The target is a DUF2442 domain-containing protein from Rubrivirga.

Target sequence: MALRTIVSARPAHEGVLHVRFASGEERLFDTRPFQRSDFFQRLADPGYFAQVRVEAGTVTWPEGHDFDPGTVFARGEEVGASAGRAR

Starting minibinder sequence: GNYDRARPVTRYRIVRDDRGRYWLEVFDDGGEADPESPADYRSELTDVQVDAMLADGVTIDMVLFEFDGRPYVRVFVTKDDEIITFTLRLEPLR

The predicted pose of the binder on its target:
């Protein structure tokens, strides 16, 4: 089974990532609901949040926080869905 | 090798080195290897990752896969109704 693959991610606004998948789909992924947990509360720091990077199709942070691409795809808000991929 | 060749990890261990760092050692053997065999891979764990994996009442599942020719493991830590994941780049040991 092919897994969703994230190819780019960047902060869109406070606590929210703009991500693009290898398929060309784009999502706005809001991490703020997760930040209430002990594990993810570090992401509430904007300086730390901005250090997000892509590794092996997932988003990750320097201290080892990450979100799997399936969660990002399923929970993210679709961007440009009705038009499909732009060039 | 494509991503569709992902497979479960049946044997792993967490070890602490002389400097107090924690390592995940991963075996790609299906559980049939000689007990004396060294691990196939390792990756250093961060403090938050160690805390998550060693917490009481967790279930740990792992999927070994290749991405762009490099080995990775995705770790799933489940406690009650919460799931935490992280993906580790693996250093081959043999």
């Amino acid at each position: 089974m092919a897994l969703r693959t994230i190819v780019s991610a960047r902060p869109a606004h406070e606590g929210v990532l703009h991500v693009r998948f290898a398929s060309g789909e784009e999502r706005l992924f809001d991490t703020r609901p997760f930040q209430r947990s002990d594990f993810f509360q570090r992401l509430a720091d904007p300086g730390y949040f901005a250090q997000v990077r892509v590794e092996a199709g997932t988003v990750t942070w320097p201290e080892g926080h990450d979100f799997d691409p399936g969660t990002v795809f399923a929970r993210g808000e679709e961007v440009g869905a009705s038009a499909g991929r732009a060039r | 090798g494509n991503y569709d060749r992902a497979r479960p990890v049946t044997r792993y261990r967490i070890v602490r080195d002389d400097r107090g760092r924690y390592w995940l050692e991963v075996f790609d053997d299906g559980g049939e290897a000689d007990p004396e065999s060294p691990a196939d891979y390792r990756s250093e764990l961060t403090d938050v990752q160690v805390d998550a994996m060693l917490a009481d009442g967790v279930t740990i599942d792992m999927v070994l896969f290749e991405f762009d020719g490099r080995p990775y493991v995705r770790v799933f830590v489940t406690k009650d109704d919460e799931i935490i994941t992280f993906t580790l780049r693996l250093e081959p040991l043999r």

All structures and binding changes described here are computed predictions, not measurements.

## Variant 1

The binder is altered by three mutations: asparagine 2 to arginine, tyrosine 3 to isoleucine and threonine 85 to serine. Its predicted grip on the target is thereby tightened. Loop position 2 makes no steady contact either way, and Ile3 rests against the target's Leu3 as the tyrosine did. In strand 6, the smaller Ser85 gives up threonine's hydrogen bond and packing with target Asp68, while neighbouring Phe86 gains contact with target Asp66. These contacts do not clearly explain the gain. The variant becomes the parent, the best design so far, which is replaced only when a variant improves on it.

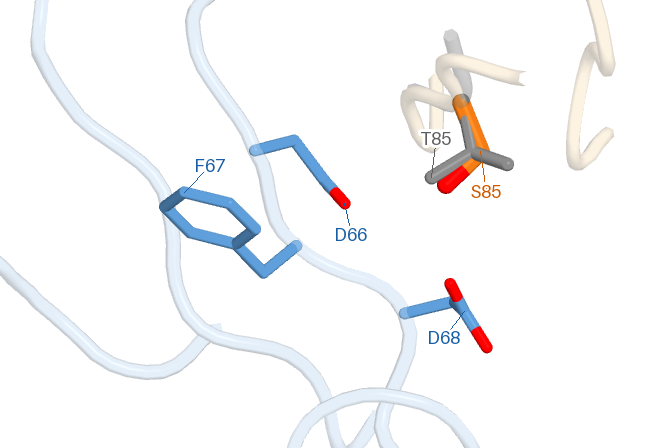
Threonine 85 to serine, with the old side chain in gray, the new one in orange and target Asp66, Phe67 and Asp68 in blue. The close-ups each come from a single predicted structure, whose polar contacts are dashed; the description keeps to bonds found in a majority of the models.

## Variant 2

What changing isoleucine 84 to valine and phenylalanine 86 to isoleucine does, basically, is boost predicted binding. Both strand 6 side chains shrink. Val84 keeps contact with target Phe39 but loses Phe40, and Ile86 only grazes target Phe39 and Asp66. Between them, Ser85 gains a hydrogen bond to target Asp66, so less bulk may let the strand settle better. Both mutations carry forward into the new parent.

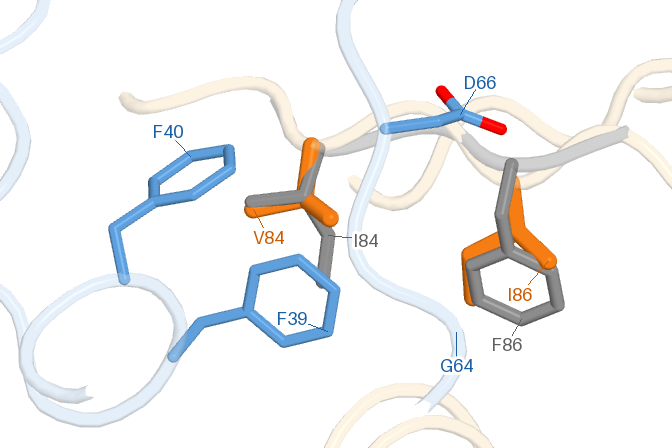
Isoleucine 84 to valine and phenylalanine 86 to isoleucine, with target Phe39, Phe40, Gly64 and Asp66.

## Variant 3

With alanine 6 to valine, phenylalanine 67 to isoleucine and tyrosine 72 to phenylalanine in place, predicted binding is much weaker than for the parent. In strand 4, the binder's Phe67 spans target Thr5, Ala56 and Gly57, whereas isoleucine reaches only Ala56. In strand 5, removing the hydroxyl of Tyr72 removes its hydrogen bond to target Glu55. Binder Phe65 also loses target Ala56. A new contact between Val6 and target Leu3 apparently cannot compensate.

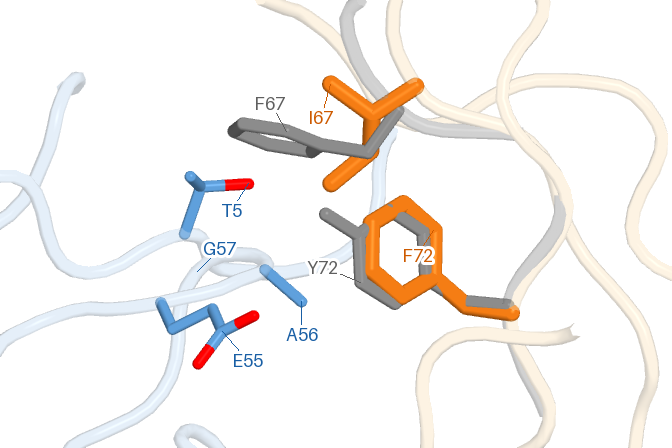
Phenylalanine 67 to isoleucine and tyrosine 72 to phenylalanine, with target Thr5, Glu55, Ala56 and Gly57.

## Variant 4

The binder is altered by valine 48 to asparagine, alanine 52 to glycine and arginine 74 to tryptophan. Its modelled grip is greatly loosened, and it cannot be placed reliably on the target. In the parent, Val48 and Ala52 of helix 1 cover target Phe39, while Arg74 in strand 5 hydrogen-bonds to the backbone of target Ala56. Asparagine is polar, glycine tends to destabilize helices, and tryptophan lacks arginine's flexible reach. Any of these could contribute.

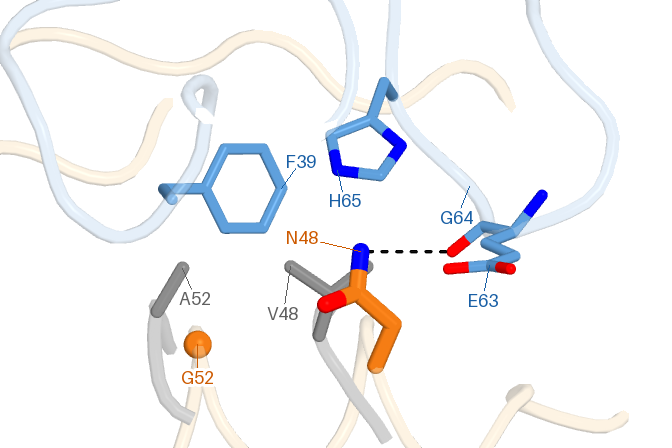
Valine 48 to asparagine and alanine 52 to glycine, with target Phe39, Glu63, Gly64 and His65.

## Variant 5

Changing threonine 46 to lysine, phenylalanine 67 to methionine and serine 85 to tyrosine sharply reduces predicted binding. The docking becomes uncertain, so only the old contacts offer clues. The parent's loop residue Thr46 hydrogen-bonds to the backbone of target Glu63, and Ser85 bonds to target Asp66 and the Asp68 backbone. Much longer side chains probably cannot reproduce these close bonds, and methionine removes the ring at position 67.

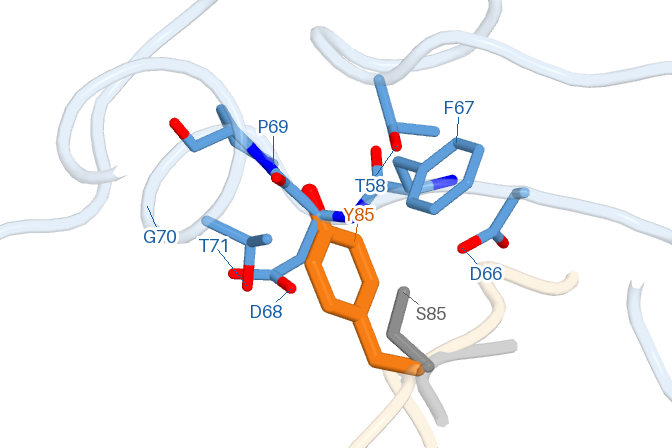
Serine 85 to tyrosine, laid onto the parent's pose, near target Asp66, Phe67, Asp68 and Pro69.

## Variant 6

With alanine 52 to tyrosine and arginine 74 to glutamate in place, predicted binding is far weaker than for the parent, and no dependable complex emerges. Tyrosine may crowd target Phe39, which the small Ala52 already touches. Glutamate cannot donate arginine's hydrogen bond to the target's Ala56 backbone, and it brings negative charge near target Asp68.

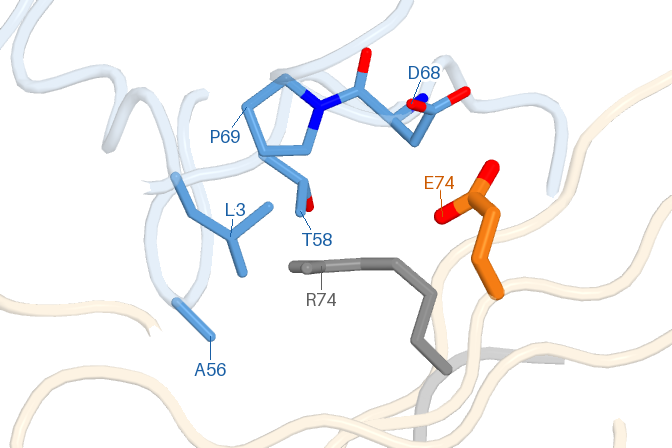
Arginine 74 to glutamate, with target Leu3, Ala56, Thr58, Asp68 and Pro69.

## Variant 7

The binder is altered by isoleucine 3 to glutamate, threonine 46 to isoleucine and valine 48 to proline. Its predicted grip is severely loosened, leaving its position unresolved. Glutamate puts a charge where Ile3 met the target's hydrophobic Leu3, and isoleucine lacks the hydroxyl that Thr46 offers target Glu63. Proline may also distort helix 1 where it meets the target.

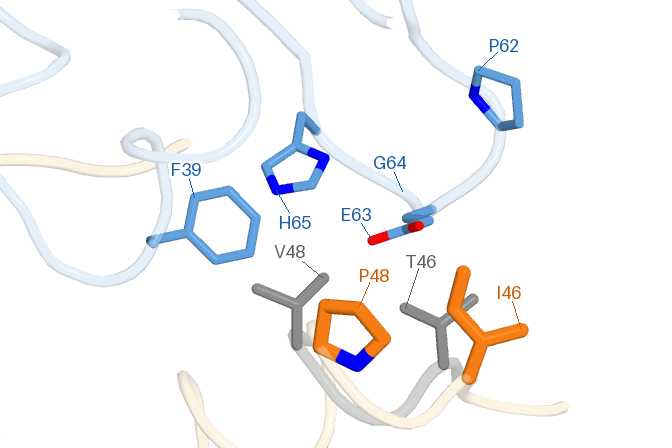
Valine 48 to proline and threonine 46 to isoleucine, with target Phe39, Glu63, Gly64 and His65.

## Variant 8

What valine 48 to phenylalanine and aspartate 56 to glutamate do, basically, is reduce predicted binding by a wide margin. Phe48 touches the same target residues as valine, namely Phe39, Gly64 and His65, and binder loop position 56 makes no steady contact before or after. The contacts leave the drop unexplained, though the ring may be too bulky for this site.

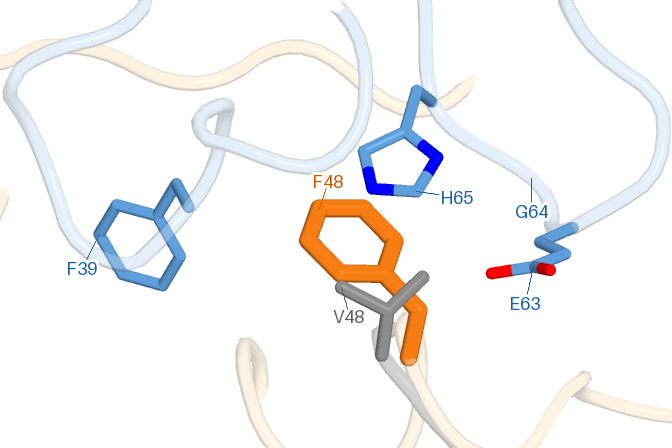
Valine 48 to phenylalanine, with target Phe39, Glu63, Gly64 and His65.

## Variant 9

With threonine 46 to tyrosine and valine 48 to isoleucine in place, predicted binding is weaker than for the parent. Tyr46 lies against target Glu63 and Gly64 but loses the backbone hydrogen bond. Ile48 keeps valine's contacts and adds Glu63. Elsewhere, binder Gln49 stops packing against target Gly64, and Phe65 against target Ala56, suggesting that the added bulk shifts the binder.

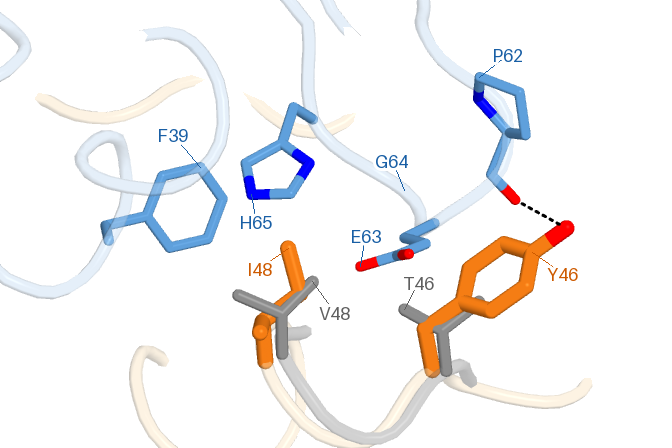
Valine 48 to isoleucine and threonine 46 to tyrosine, with target Phe39, Glu63, Gly64 and His65.

## Variant 10

The binder is altered by phenylalanine 76 to valine and valine 84 to leucine. Its modelled grip is thereby loosened a great deal. Phe76 in strand 5 leans on target Asp68, while the shorter valine makes no steady contact. Leu84 reaches target Phe40 as well as Phe39, but that extra reach does not rescue the variant. The lost ring, crowding at position 84, or both may be responsible.

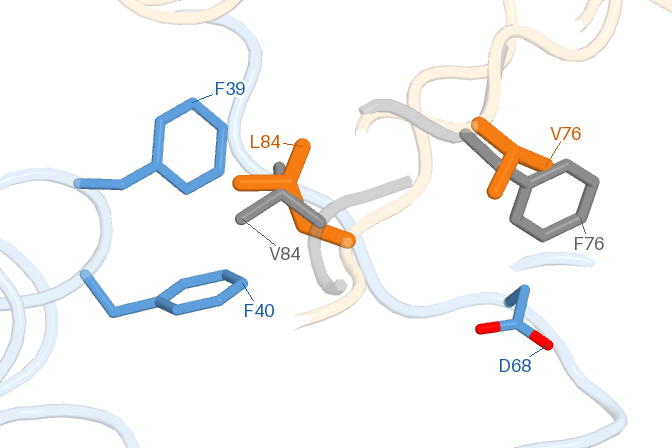
Valine 84 to leucine and phenylalanine 76 to valine, with target Phe39, Phe40 and Asp68.

## Variant 11

Changing phenylalanine 67 to leucine and glutamate 82 to glutamine greatly reduces predicted binding. Like isoleucine, Leu67 keeps target Ala56 but loses Thr5 and Gly57. Glu82 in strand 6 only brushes target Ser37, and glutamine loses that slight contact. The missing ring is the likelier cause, since a flat aromatic face can cover these small residues broadly.

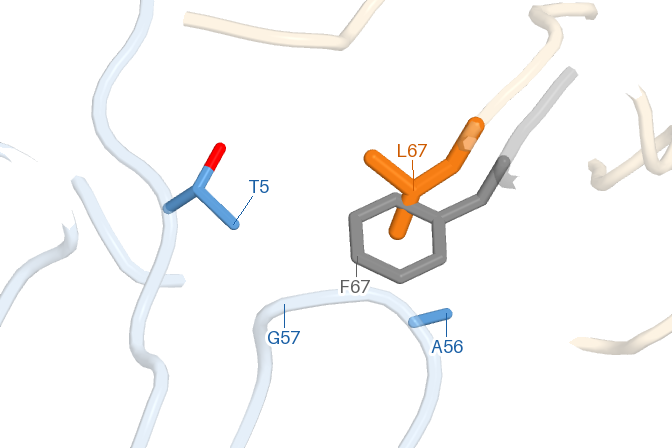
Phenylalanine 67 to leucine, with target Thr5, Ala56 and Gly57.

## Variant 12

With phenylalanine 67 to tryptophan and arginine 74 to lysine in place, predicted binding is about the same as for the parent. Trp67 preserves the contacts with target Thr5, Ala56 and Gly57. Lys74 trades the hydrogen bond to the target's Ala56 backbone for a salt bridge with Asp68. Keeping an aromatic ring and a positive charge seems to suffice, but without a gain neither mutation is carried forward.

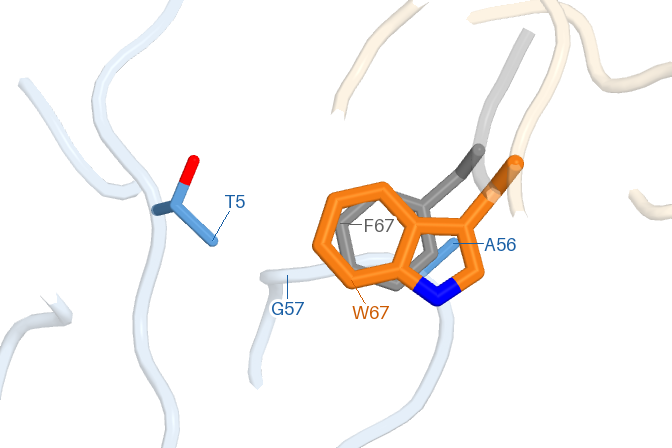
Phenylalanine 67 to tryptophan, with target Thr5, Ala56 and Gly57.

## Variant 13

The binder is altered by serine 37 to glycine, methionine 62 to aspartate and leucine 90 to aspartate. Its predicted grip is drastically loosened, with no trustworthy placement on the target. None of these binder residues steadily touches the target in the parent, so contacts offer no explanation. Replacing hydrophobic side chains with charges, in strand 4 and a loop, may destabilize the binder's own fold.

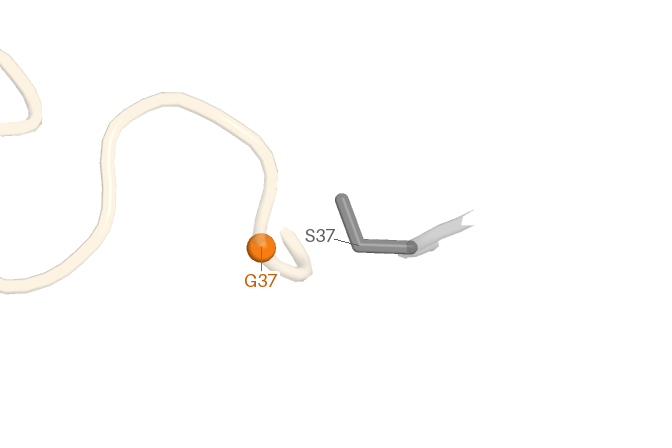
Serine 37 to glycine, laid onto the parent's pose, with no target residue near enough to draw.

## Variant 14

What tyrosine 72 to glutamine and valine 84 to methionine do, basically, is cut predicted binding sharply. Gln72 still touches target Ala56 but loses both the hydrogen bond and the packing with Glu55, so polarity alone does not seem to replace tyrosine. Binder Phe65 also loses Ala56. New contacts from Met84 to target Phe40 and from Val48 to target Glu63 do not offset the changes.

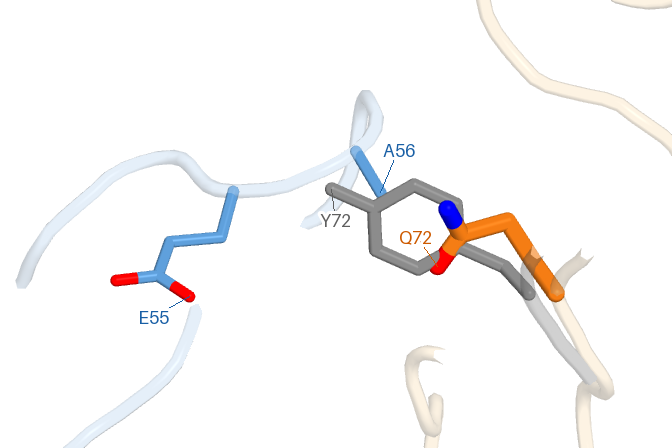
Tyrosine 72 to glutamine, with target Glu55 and Ala56.

## Variant 15

With valine 48 to glutamine, phenylalanine 67 to leucine and arginine 74 to glutamine in place, predicted binding is far weaker than for the parent, and the arrangement of the complex is uncertain. The variant gives up a compact hydrophobic group against target Phe39, the ring over target Gly57 and the positive charge near target Asp68. Their separate effects cannot be distinguished.

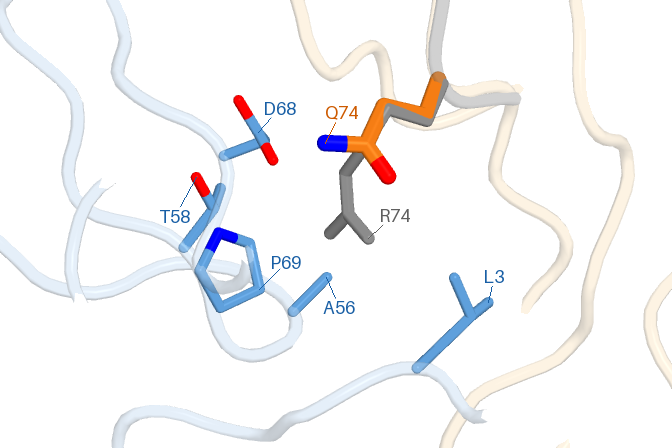
Arginine 74 to glutamine, laid onto the parent's pose, near target Ala56, Thr58 and Asp68.

## Variant 16

The binder is altered by phenylalanine 65 to isoleucine, phenylalanine 67 to lysine and isoleucine 86 to arginine. Its modelled grip is greatly loosened, and it finds no convincing seat. Both strand 4 rings that cover target Ala56 are gone, one replaced by a charge that probably suits this uncharged patch poorly. Arginine also adds length and charge where Ile86 only skims the target.

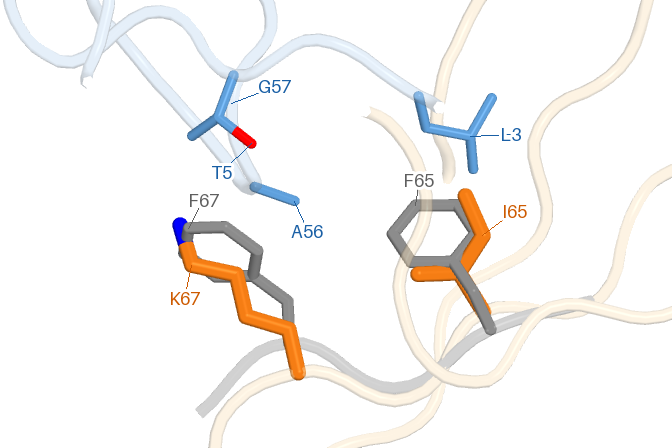
Phenylalanine 67 to lysine and phenylalanine 65 to isoleucine, laid onto the parent's pose, with target Leu3, Thr5, Ala56 and Gly57.

## Variant 17

Changing glutamine 49 to leucine and arginine 74 to phenylalanine reduces predicted binding steeply, leaving no reliable docking. In the parent, Gln49 of helix 1 hydrogen-bonds to the backbone of target Gly64, and Arg74 to that of target Ala56. Neither hydrophobic side chain can make such a bond, which may leave those backbone groups without partners.

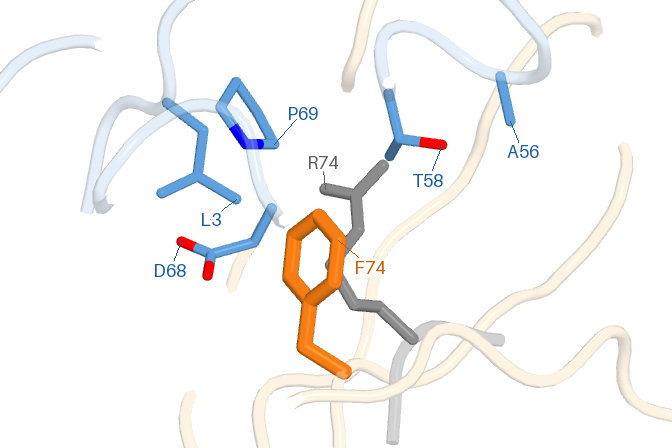
Arginine 74 to phenylalanine, with target Leu3, Ala56, Thr58, Asp68 and Pro69.

## Variant 18

With valine 48 to leucine and glutamine 49 to histidine in place, predicted binding is weaker than for the parent. Leu48 retains valine's contacts, and His49 keeps both the packing and the backbone hydrogen bond with target Gly64. However, binder Thr46 no longer packs against target Glu63. The bulkier pair may nudge the preceding loop away, though the evidence is thin.

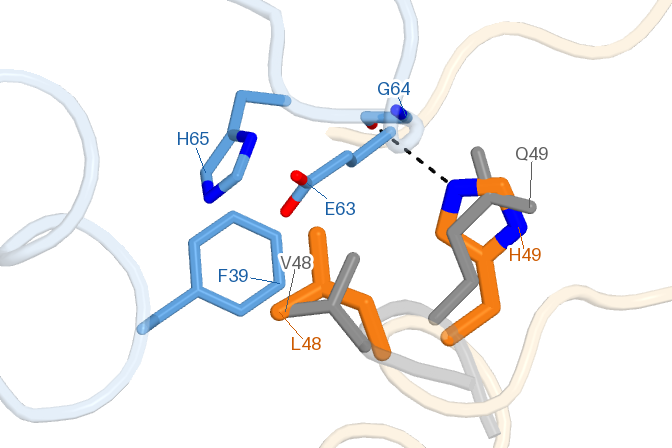
Valine 48 to leucine and glutamine 49 to histidine, with target Phe39, Glu63, Gly64 and His65.

## Variant 19

The binder is altered by phenylalanine 67 to methionine and tyrosine 72 to tryptophan. Its predicted grip is thereby loosened. Met67 touches target Ala56 but misses Thr5 and Gly57. Trp72 still lies against target Glu55 and Ala56, but without tyrosine's hydrogen bond to Glu55. Either loss could account for the decline.

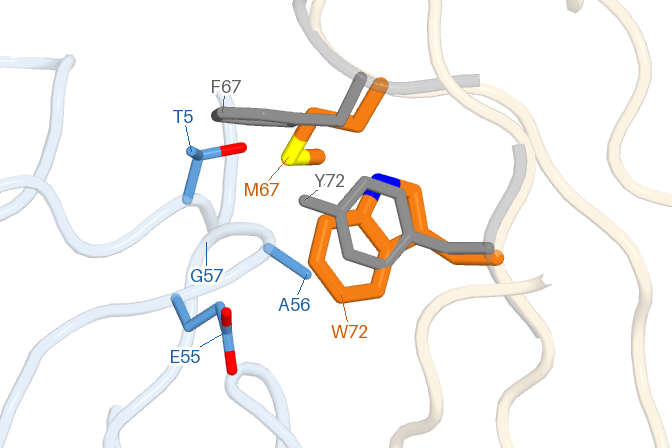
Phenylalanine 67 to methionine and tyrosine 72 to tryptophan, with target Thr5, Glu55, Ala56 and Gly57.

## The resulting design

The best design overall is variant 2, which carries Arg2, Ile3, Val84, Ser85 and Ile86. It is predicted to bind far better than the starting design, with a confidently modelled interface.

Final sequence: GRIDRARPVTRYRIVRDDRGRYWLEVFDDGGEADPESPADYRSELTDVQVDAMLADGVTIDMVLFEFDGRPYVRVFVTKDDEIVSITLRLEPLR

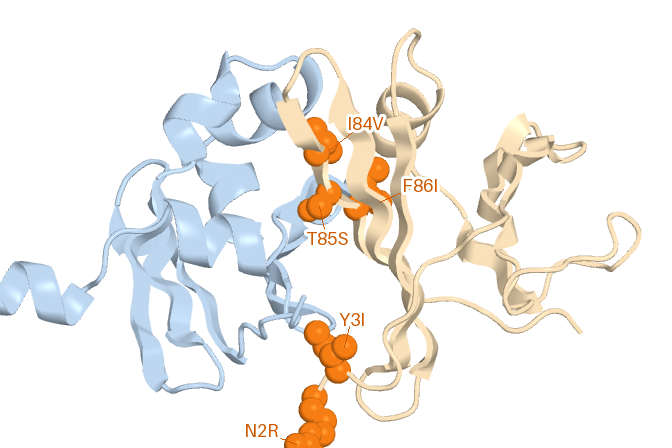
The final complex, with the target in pale blue, the binder in pale orange and side chains that differ from the start as orange spheres.

## What the target wants

Every variant combines mutations, so preferences at single positions are inferences. Around target Phe39, the predictions favor compact hydrophobic side chains: binder Val48, Ala52 and Val84. Over target Thr5, Ala56 and Gly57, they favor an aromatic ring at binder position 67, phenylalanine or tryptophan, supported by Phe65. Binder Phe76 against target Asp68 and Ile3 against target Leu3 complete the packing.

The favored polar contacts run from binder Thr46 and Gln49 to the target backbone at Glu63 and Gly64, from Tyr72 to target Glu55, and from the small hydroxyl-bearing Ser85 and Thr87 to target Asp66, with Ser85 also bonding to the Asp68 backbone. Binder position 74 appears to need a positive side chain, arginine or lysine.

The predictions argue against extra bulk at binder positions 46, 48, 52, 84 and 85, non-aromatic residues at 67, and removing the Tyr72 hydroxyl. They also caution against replacing hydrophobic residues with charged ones, even away from the interface.